Student: The target is cingulin from Streptococcus sanguinis: MLDRKERQKLDDAHDLRLKQFFRAEVILDSRMEEFEQHSHGLMEKVMEAFRAVPDASASPYLYKLEENLHDYRKEYNGMIDDILEQRYHENRSYYQKLDEK

The starting antibody Fv, each chain numbered sequentially, is: VH: QVHLVQSGSELKKPGASVKVSCKASGYPISKHLIKWVRQAPGQGLEWMGWIFPRFDGPAYAQGFTGRFVFSLDTSVDTAFLEISSLKTEDTGIYYCATNNGDRLKPGRSIFDGMDVWGRGTLVTVSS VL: QSVLTQPPSASGTPGQSVNISCSGSSSNIGYYYVYWYQQLPGTAPKLLIYRNNNRPSGVPDRFSGSKSDTSASLAISGLRSEDEADYYCATSGSGRTTILFGGGTKLTVL

Folding the sequences together gives this model.
Amino acid sequence: MLDRKERQKLDDAHDLRLKQFFRAEVILDSRMEEFEQHSHGLMEKVMEAFRAVPDASASPYLYKLEENLHDYRKEYNGMIDDILEQRYHENRSYYQKLDEK
Amino acid sequence: QVHLVQSGSELKKPGASVKVSCKASGYPISKHLIKWVRQAPGQGLEWMGWIFPRFDGPAYAQGFTGRFVFSLDTSVDTAFLEISSLKTEDTGIYYCATNNGDRLKPGRSIFDGMDVWGRGTLVTVSS
Amino acid sequence: QSVLTQPPSASGTPGQSVNISCSGSSSNIGYYYVYWYQQLPGTAPKLLIYRNNNRPSGVPDRFSGSKSDTSASLAISGLRSEDEADYYCATSGSGRTTILFGGGTKLTVL
């Protein structure tokens, strides 16, 4: 059983770590949104550039941009999963410490 | 269990302000990311944004960055939505919602769905 | 209108099956989980399906979700009169902090 001072220190540390994980998740979401907007903007520029060149195809370049966007989303999802795993371990550790006598 | 209890219906004139409350019970509101959803009469659900005490300030969806203010009072476990300079198009039901606590399974985000909803607050704005 | 497109209405008779579609894009349904909400007349929405195809406790197994490519579908088998409601799909935009809702489908049970 934790005394009042020890419990408060434990709660404050737990709250701080949760804030850090939450902030990281929000930052990654913002970066994913920015990359999506940038990628779609580049695709529009590629399509416009090839409109002036009737015998050329934009498809290889659009395919590459789509592939890059796919790869970025995969890395984003991996980083989010890592944050969620770290938060799980933090929560488990915290509740385990609350149960100790 | 978490329960969200919302304040009663409001009837307002254009130009007035309204403050809708959303009181958490079962767990402290300080452990919840509170999401706000609007539904105009006969219309679908519209995402407004969220507020979380473990984050610096609220986040608003596009279209809700002006007259809409989310706030919290953790001393009474209550989230608030304040709408200023009311317009007739603000008429609708305003829901608060959350998901269940910081005991989520691995791989589930606190942004992952809304499994706890308030019953909604009808705000009617008419001349 | 909505980034996620649902048919505005659907109908069926008791005992039959109905599917409600939800069409999106690679930047939402293609990468992120789909959720379904049931809204009975005059009530708050209720979470029906989470993470594409999982049911919360208390949701009958005649409700099922699926996702393929950039589309999702809610299937209701053994249709009952109490299933008459509005149904909304939802997902994230390009991250997890923004929720996109479909326009909703009014299901009528004839």
């Amino acid at each position: 059983m934790l005394d009042r001072k020890e419990r408060q220190k434990l709660d404050d540390a737990h709250d701080l770590r949760l804030k850090q994980f939450f902030r990281a998740e929000v930052i990654l979401d913002s970066r994913m949104e920015e990359f999506e907007q940038h990628s779609h903007g580049l695709m529009e520029k590629v399509m416009e550039a090839f409109r002036a060149v009737p015998d050329a195809s934009a498809s290889p370049y659009l395919y590459k941009l789509e592939e890059n966007l796919h790869d970025y989303r995969k890395e984003y999802n991996g980083m989010i999963d890592d944050i969620l795993e770290q938060r799980y371990h933090e929560n488990r550790s915290y509740y385990q410490k609350l149960d100790e006598k | 269990q978490v329960h969200l209890v919302q304040s009663g219906s409001e009837l307002k004139k254009p130009g007035a302000s309204v403050k809708v409350s959303c009181k958490a019970s079962g767990y402290p509101i300080s452990k919840h990311l509170i999401k706000w959803v609007r539904q105009a009469p006969g219309q679908g659900l519209e995402w407004m944004g969220w507020i979380f005490p473990r984050f610096d300030g609220p986040a608003y969806a596009q279209g809700f960055t002006g007259r809409f203010v989310f706030s919290l009072d953790t001393s009474v476990d209550t989230a608030f939505l304040e709408i200023s300079s009311l317009k007739t198009e603000d008429t609708g039901i305003y829901y608060c919602a959350t998901n269940n606590g910081d005991r989520l399974k691995p791989g589930r985000s606190i942004f992952d769905g809304m499994d706890v909803w308030g019953r909604g607050t009808l705000v009617t704005v008419s001349s | 209108q909505s980034v996620l497109t649902q048919p505005p209405s659907a109908s069926g008779t008791p005992g039959q099956s109905v599917n409600i579609s939800c069409s999106g894009s690679s930047s939402n349904i293609g990468y992120y989980y789909v959720y379904w909400y049931q809204q009975l007349p005059g009530t708050a929405p209720k979470l029906l399906i989470y993470r594409n195809n999982n049911r919360p406790s208390g949701v009958p197994d005649r409700f099922s979700g699926s996702k393929s490519d950039t589309s999702a579908s809610l299937a209701i088998s053994g249709l009952r009169s109490e299933d008459e409601a509005d149904y909304y799909c939802a997902t994230s935009g390009s991250g997890r902090t923004t929720i996109l809702f479909g326009g909703g489908t009014k299901l009528t049970v004839l």

Tutor: All structures and effects here come from comparing computed predictions, not from measurements.

Student: Do HC W50->G, F55->L and S109->D do anything to binding?

Tutor: Yes, they are predicted to weaken it. In the starting design, our first reference, HC W50 and F55 cover target F22 and V26, while HC S109 hydrogen-bonds to target E25. The variant has no reliable pose, but losing aromatic surface and putting an acid near E25 could both hurt.

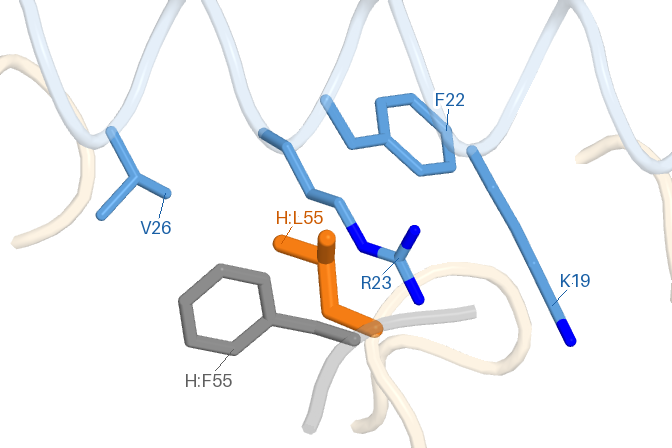
HC F55->L by target F22, R23 and V26, with the old side chain gray, the new orange and the target blue. In every panel, a dashed line is a polar contact in that particular model; the text follows the consensus of the predictions, so the two can differ.

Student: With HC I110->Y and LC T98->R, is the complex more or less stable?

Tutor: Far more stable, in the prediction. HC Y110, in CDR-H3, keeps isoleucine's contact with target F22 and also reaches R87. In CDR-L3, LC R98 replaces a threonine that had no steady partner and forms salt bridges with target D29 and E33. Either edit may contribute, and this becomes the reference.

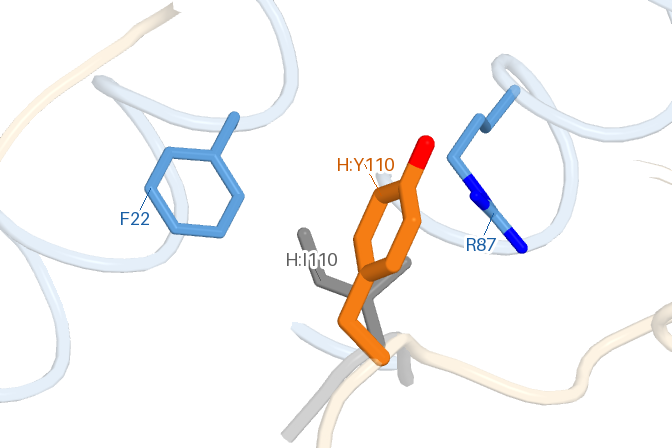
HC I110->Y with target F22 and R87.

Student: Could HC G107->A and LC R96->K weaken the interaction?

Tutor: Yes, that is the prediction. Lysine keeps LC R96's salt bridge to target D81 but loses its hydrogen bond to N77, perhaps lacking arginine's branched tip. HC A107 gains target L84 and Y88, while HC P106 loses Y88.

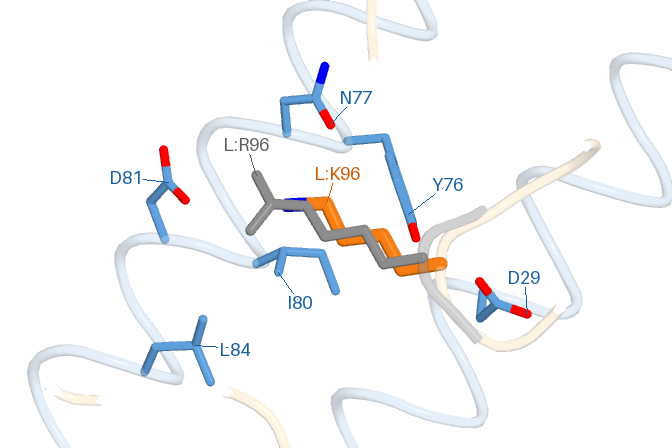
LC R96->K near target N77 and D81.

Student: Is a design with LC S94->G, R96->P and T97->R worse at binding than the reference?

Tutor: Yes, predicted to be far worse. Proline gives up LC R96's links to target Y76, N77, I80 and D81, and glycine loses the hydrogen bond to E36. LC R97 forms a salt bridge with target D29, but threonine's hydrogen bonds go and the pose shifts.

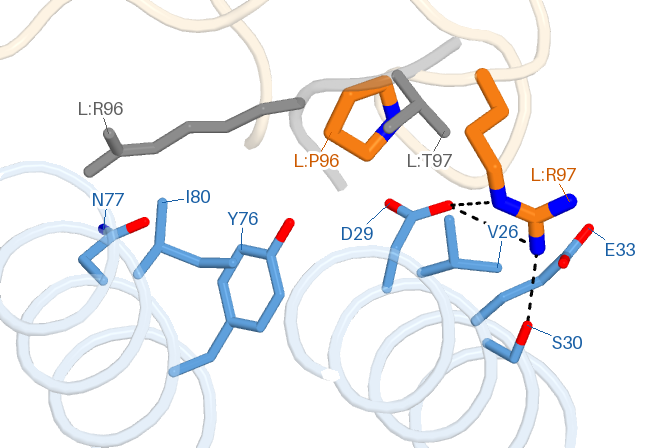
LC R96->P and T97->R near target D29, Y76 and I80.

Student: If we make HC F52->V and LC Y32->E, do we lose affinity?

Tutor: Yes, predicted affinity falls sharply. HC F52 rests on target F22, and LC Y32 grazes M32, Y76 and N77. No dependable pose emerges, so I can only infer that one or both rings matter.

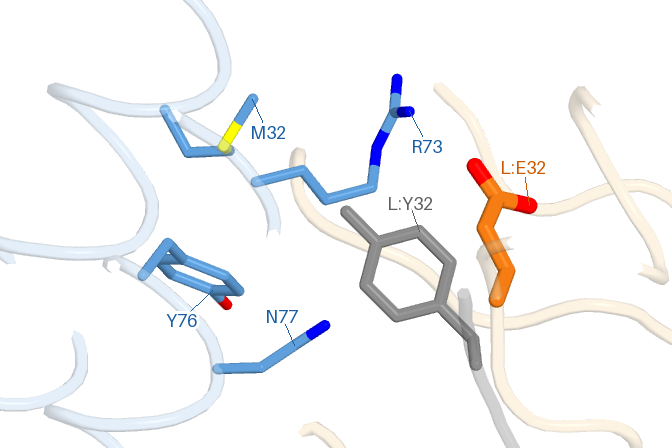
LC Y32->E near target M32, Y76 and N77.

Student: With HC G107->K, LC R98->N and LC I99->W, is the binder less sticky?

Tutor: Yes, much less, as modelled. Neutral asparagine drops the salt bridges to target D29 and E33, and LC R96 loses its bridge to D81. HC K107 only brushes the target and LC W99 finds no partner, so the lost charge is my main suspect.

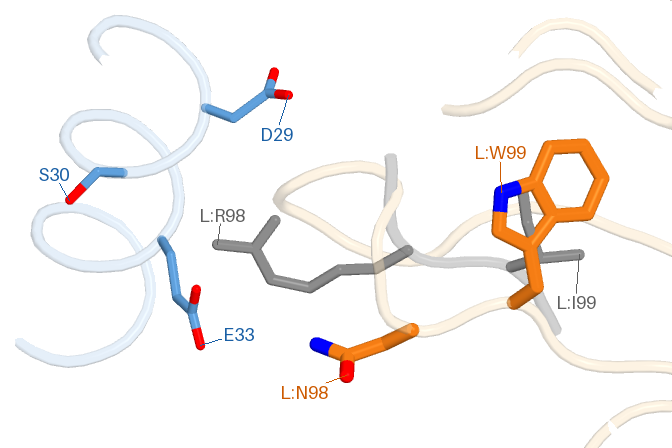
LC R98->N and I99->W near target D29 and E33.

Student: Do HC D102->N, HC P106->L and LC S27->R affect binding?

Tutor: Yes, the model has it weakening. LC R27 gains a hydrogen bond to target H40, but HC 106 loosens on Y88 and HC 102 loses its faint touch on Y95. Hydrogen bonds to target H70, Y76 and N77 also disappear.

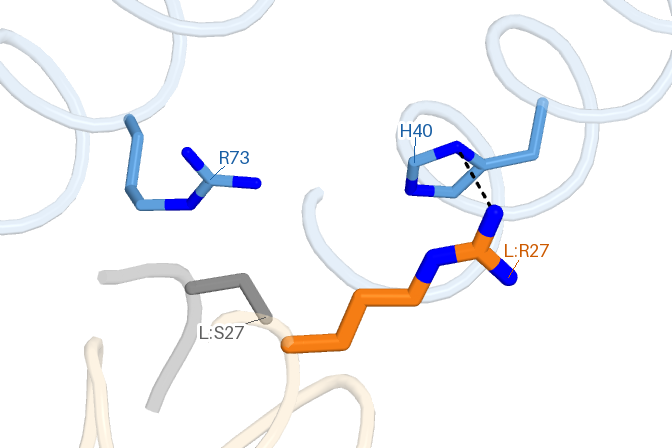
LC S27->R with target H40 and R73.

Student: Would HC G107->K, LC Y31->S and LC S94->A make the complex more or less stable?

Tutor: More stable, by prediction. LC S31 gives up target H70 and R73 but keeps the backbone bond to N77. LC A94 stays on target E33 without bonding to E36. HC K107 lies loosely near acidic target D81 and E85, which may suit its charge, though the contacts don't explain the gain. This is the new reference.

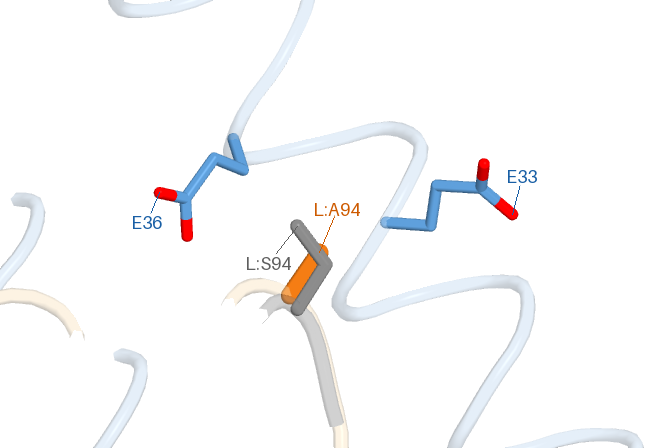
LC S94->A beside target E33 and E36.

Student: Could HC F55->M, HC S109->M and LC T97->N weaken the interaction?

Tutor: Yes, a large weakening is predicted. In the reference, HC F55 lies against target L18, K19 and F22, HC S109 against L84, and LC T97 hydrogen-bonds to D29. The variant's pose is too uncertain to say which change matters.

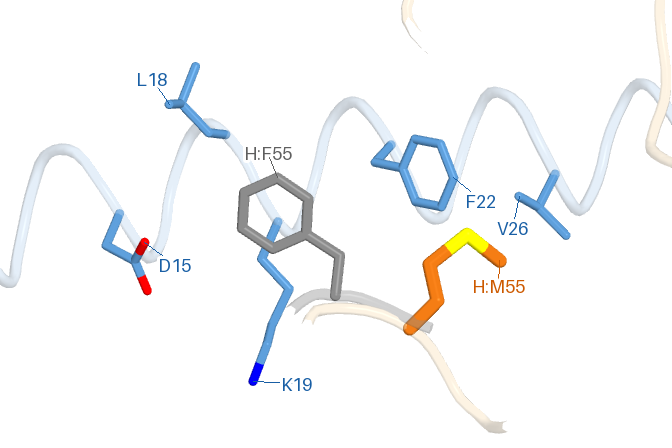
HC F55->M laid onto the earlier pose, near target L18, K19 and F22.

Student: Is the design with HC L33->A, HC K107->T and LC Y32->S a worse binder?

Tutor: Yes, far worse in the model. HC 33 loses target F22, LC 32 loses Y76, and HC 107 no longer approaches D81 or E85. The smaller side chains probably leave hydrophobic surface uncovered.

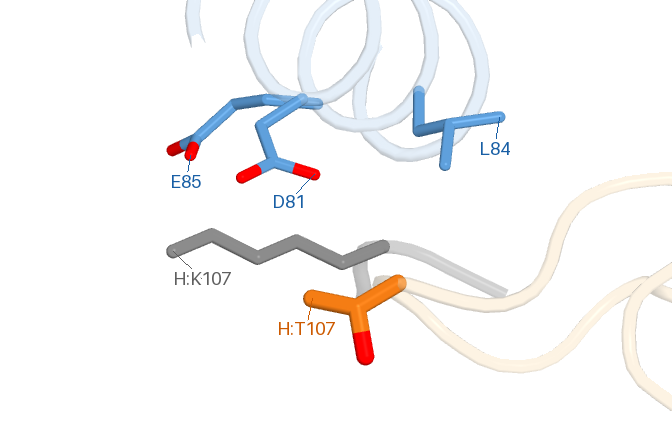
HC K107->T near target D81, L84 and E85.

Student: Do we lose affinity with HC L104->G, HC R108->Y and LC T97->R?

Tutor: Yes, a steep fall is expected. HC 104 loses target Y95, while HC 108 keeps its backbone bond to R87. LC R97 bridges to target D29 and E33, but LC R98 loses its D29 bridge, suggesting the arginines compete.

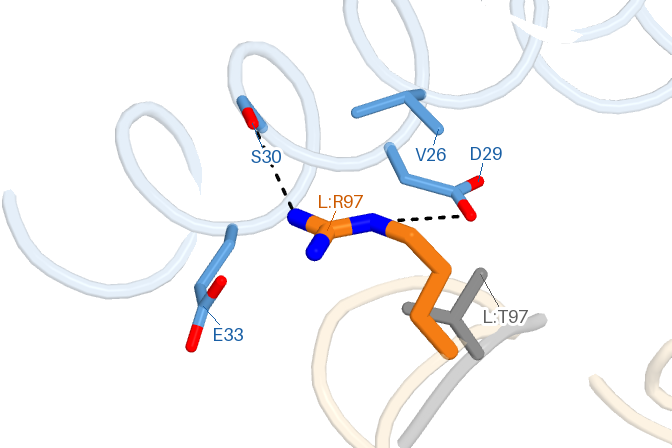
LC T97->R near target D29, S30 and E33.

Student: Do HC W50->Y, HC S109->Q and LC G95->I make the binder less sticky?

Tutor: Yes, far less by prediction, with no trustworthy pose. The edits shrink the ring covering target F22 and V26, and add bulk beside L84 and where glycine skims D29, M32 and Y76. Crowding is possible.

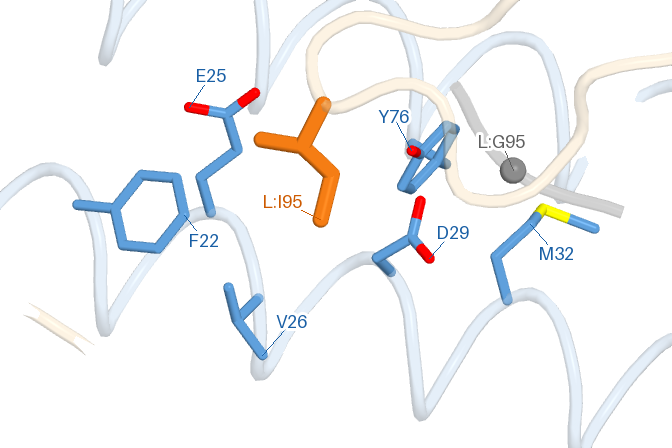
LC G95->I laid onto the earlier pose, near target D29, M32 and Y76.

Student: Do HC K105->E, P106->R and R108->E do anything to binding?

Tutor: Yes, they are predicted to strengthen it. HC 105 goes from grazing target Y88 to hydrogen-bonding with Y95. HC 106 trades packing on Y88 for a backbone bond to target R87, HC 108 keeps its own, and HC K107 gains a salt bridge to E85. CDR-H3 seems better seated, though no single edit can take the credit. This becomes the reference.

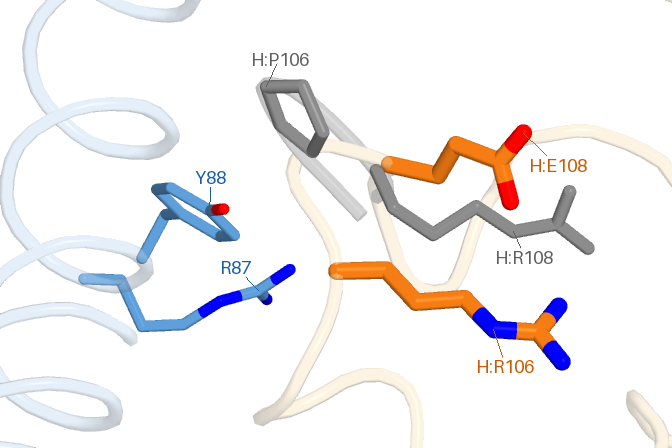
HC P106->R and R108->E by target R87 and Y88, with the old binder laid onto the new pose.

Student: With HC D56->Q, HC R103->H and LC G95->L, does stability rise or fall?

Tutor: Predicted stability falls a long way. HC 56 loses target F22, and HC 103 loses its backbone bond to R87. LC L95 reaches target E33, but LC A94 loses it and backbone bonds to R73 and Y76 vanish, as if bulk displaces the loop.

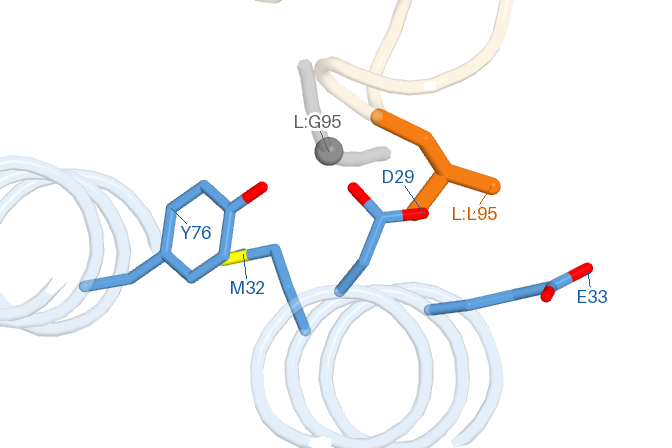
LC G95->L near target D29, E33 and Y76.

Student: Could HC R106->K, LC S31->G and LC R96->F weaken the interaction?

Tutor: Yes, the model suggests so. HC K106 and LC G31 keep their backbone bonds, though G31 loses target R73. LC F96 still lies on target Y76 and I80, but its ring cannot supply arginine's bonds to N77 and D81.

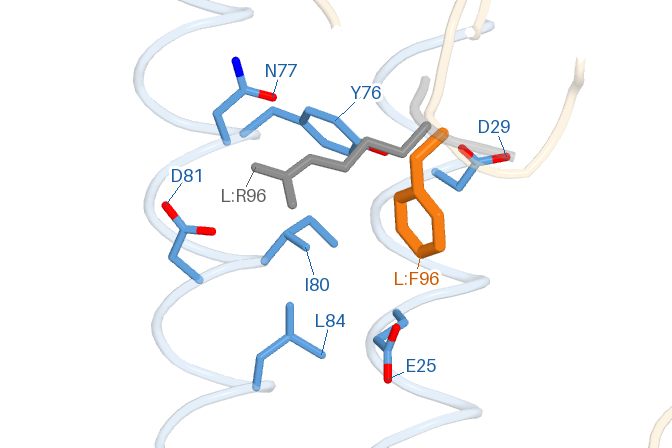
LC R96->F near target Y76, N77, I80 and D81.

Student: Is the design with HC R103->Y, HC R106->S and LC R51->M worse than the reference?

Tutor: Yes, its predicted binding is far worse. Both HC positions lose their backbone bonds to target R87, and LC 51 loses a slight touch on L84. The HC side chains may help shape the loop for those bonds.

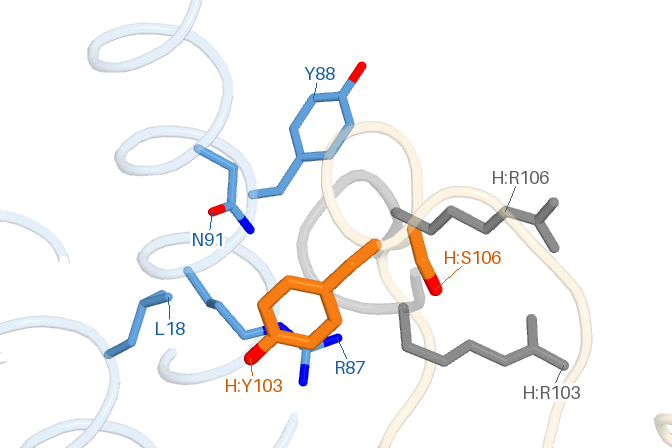
HC R103->Y and R106->S near target R87 and N91.

Student: If we make LC G30->E, G93->T and I99->W, do we lose affinity?

Tutor: No, predicted affinity is about the same. None of these positions has a steady target contact before or after, which probably explains the tolerance. The reference stays.

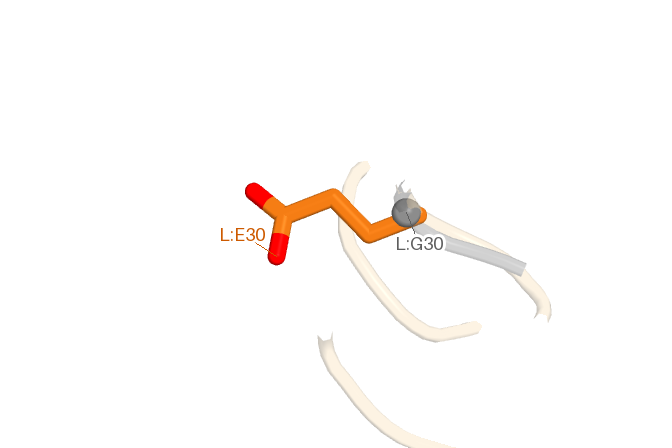
LC G30->E, with no target residue close enough to draw.

Student: Which design is best overall, and what does this target want?

Tutor: The last reference, predicted to bind far better than the start. It carries HC K105->E, P106->R, G107->K, R108->E and I110->Y, with LC Y31->S, S94->A and T98->R: VH: QVHLVQSGSELKKPGASVKVSCKASGYPISKHLIKWVRQAPGQGLEWMGWIFPRFDGPAYAQGFTGRFVFSLDTSVDTAFLEISSLKTEDTGIYYCATNNGDRLERKESYFDGMDVWGRGTLVTVSS VL: QSVLTQPPSASGTPGQSVNISCSGSSSNIGSYYVYWYQQLPGTAPKLLIYRNNNRPSGVPDRFSGSKSDTSASLAISGLRSEDEADYYCATSGAGRTRILFGGGTKLTVL

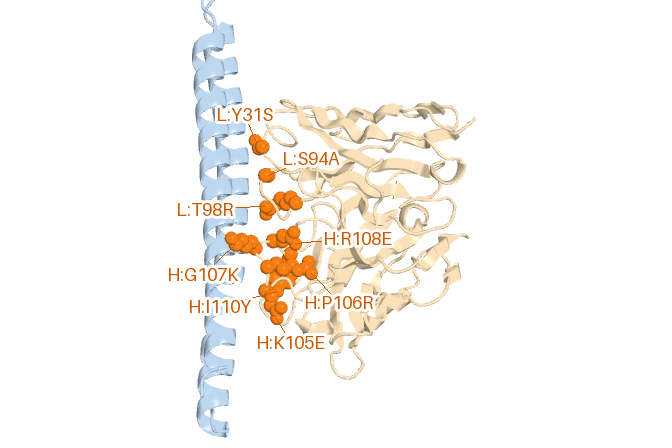
The final complex, with the target pale blue, the binder pale orange and changed side chains as orange spheres.

Tutor: Since the edits come in groups, preferences at single positions are inferences. The predictions favor large hydrophobic side chains around target F22, from HC L33, W50, F52, F55, Y110 and F111, and LC Y32 against target Y76. They favor arginine at LC 96 for target N77 and D81, and at LC 98 for D29 and E33, with hydrogen-bonding T97 between them. In CDR-H3, they favor backbone bonds from HC R103, R106 and E108 to target R87, with HC E105 at Y95 and HC K107 at E85.

They argue against shrinking the cover over target F22, adding bulk at LC G95 or HC S109, replacing either CDR-L3 arginine, or squeezing in another at LC 97.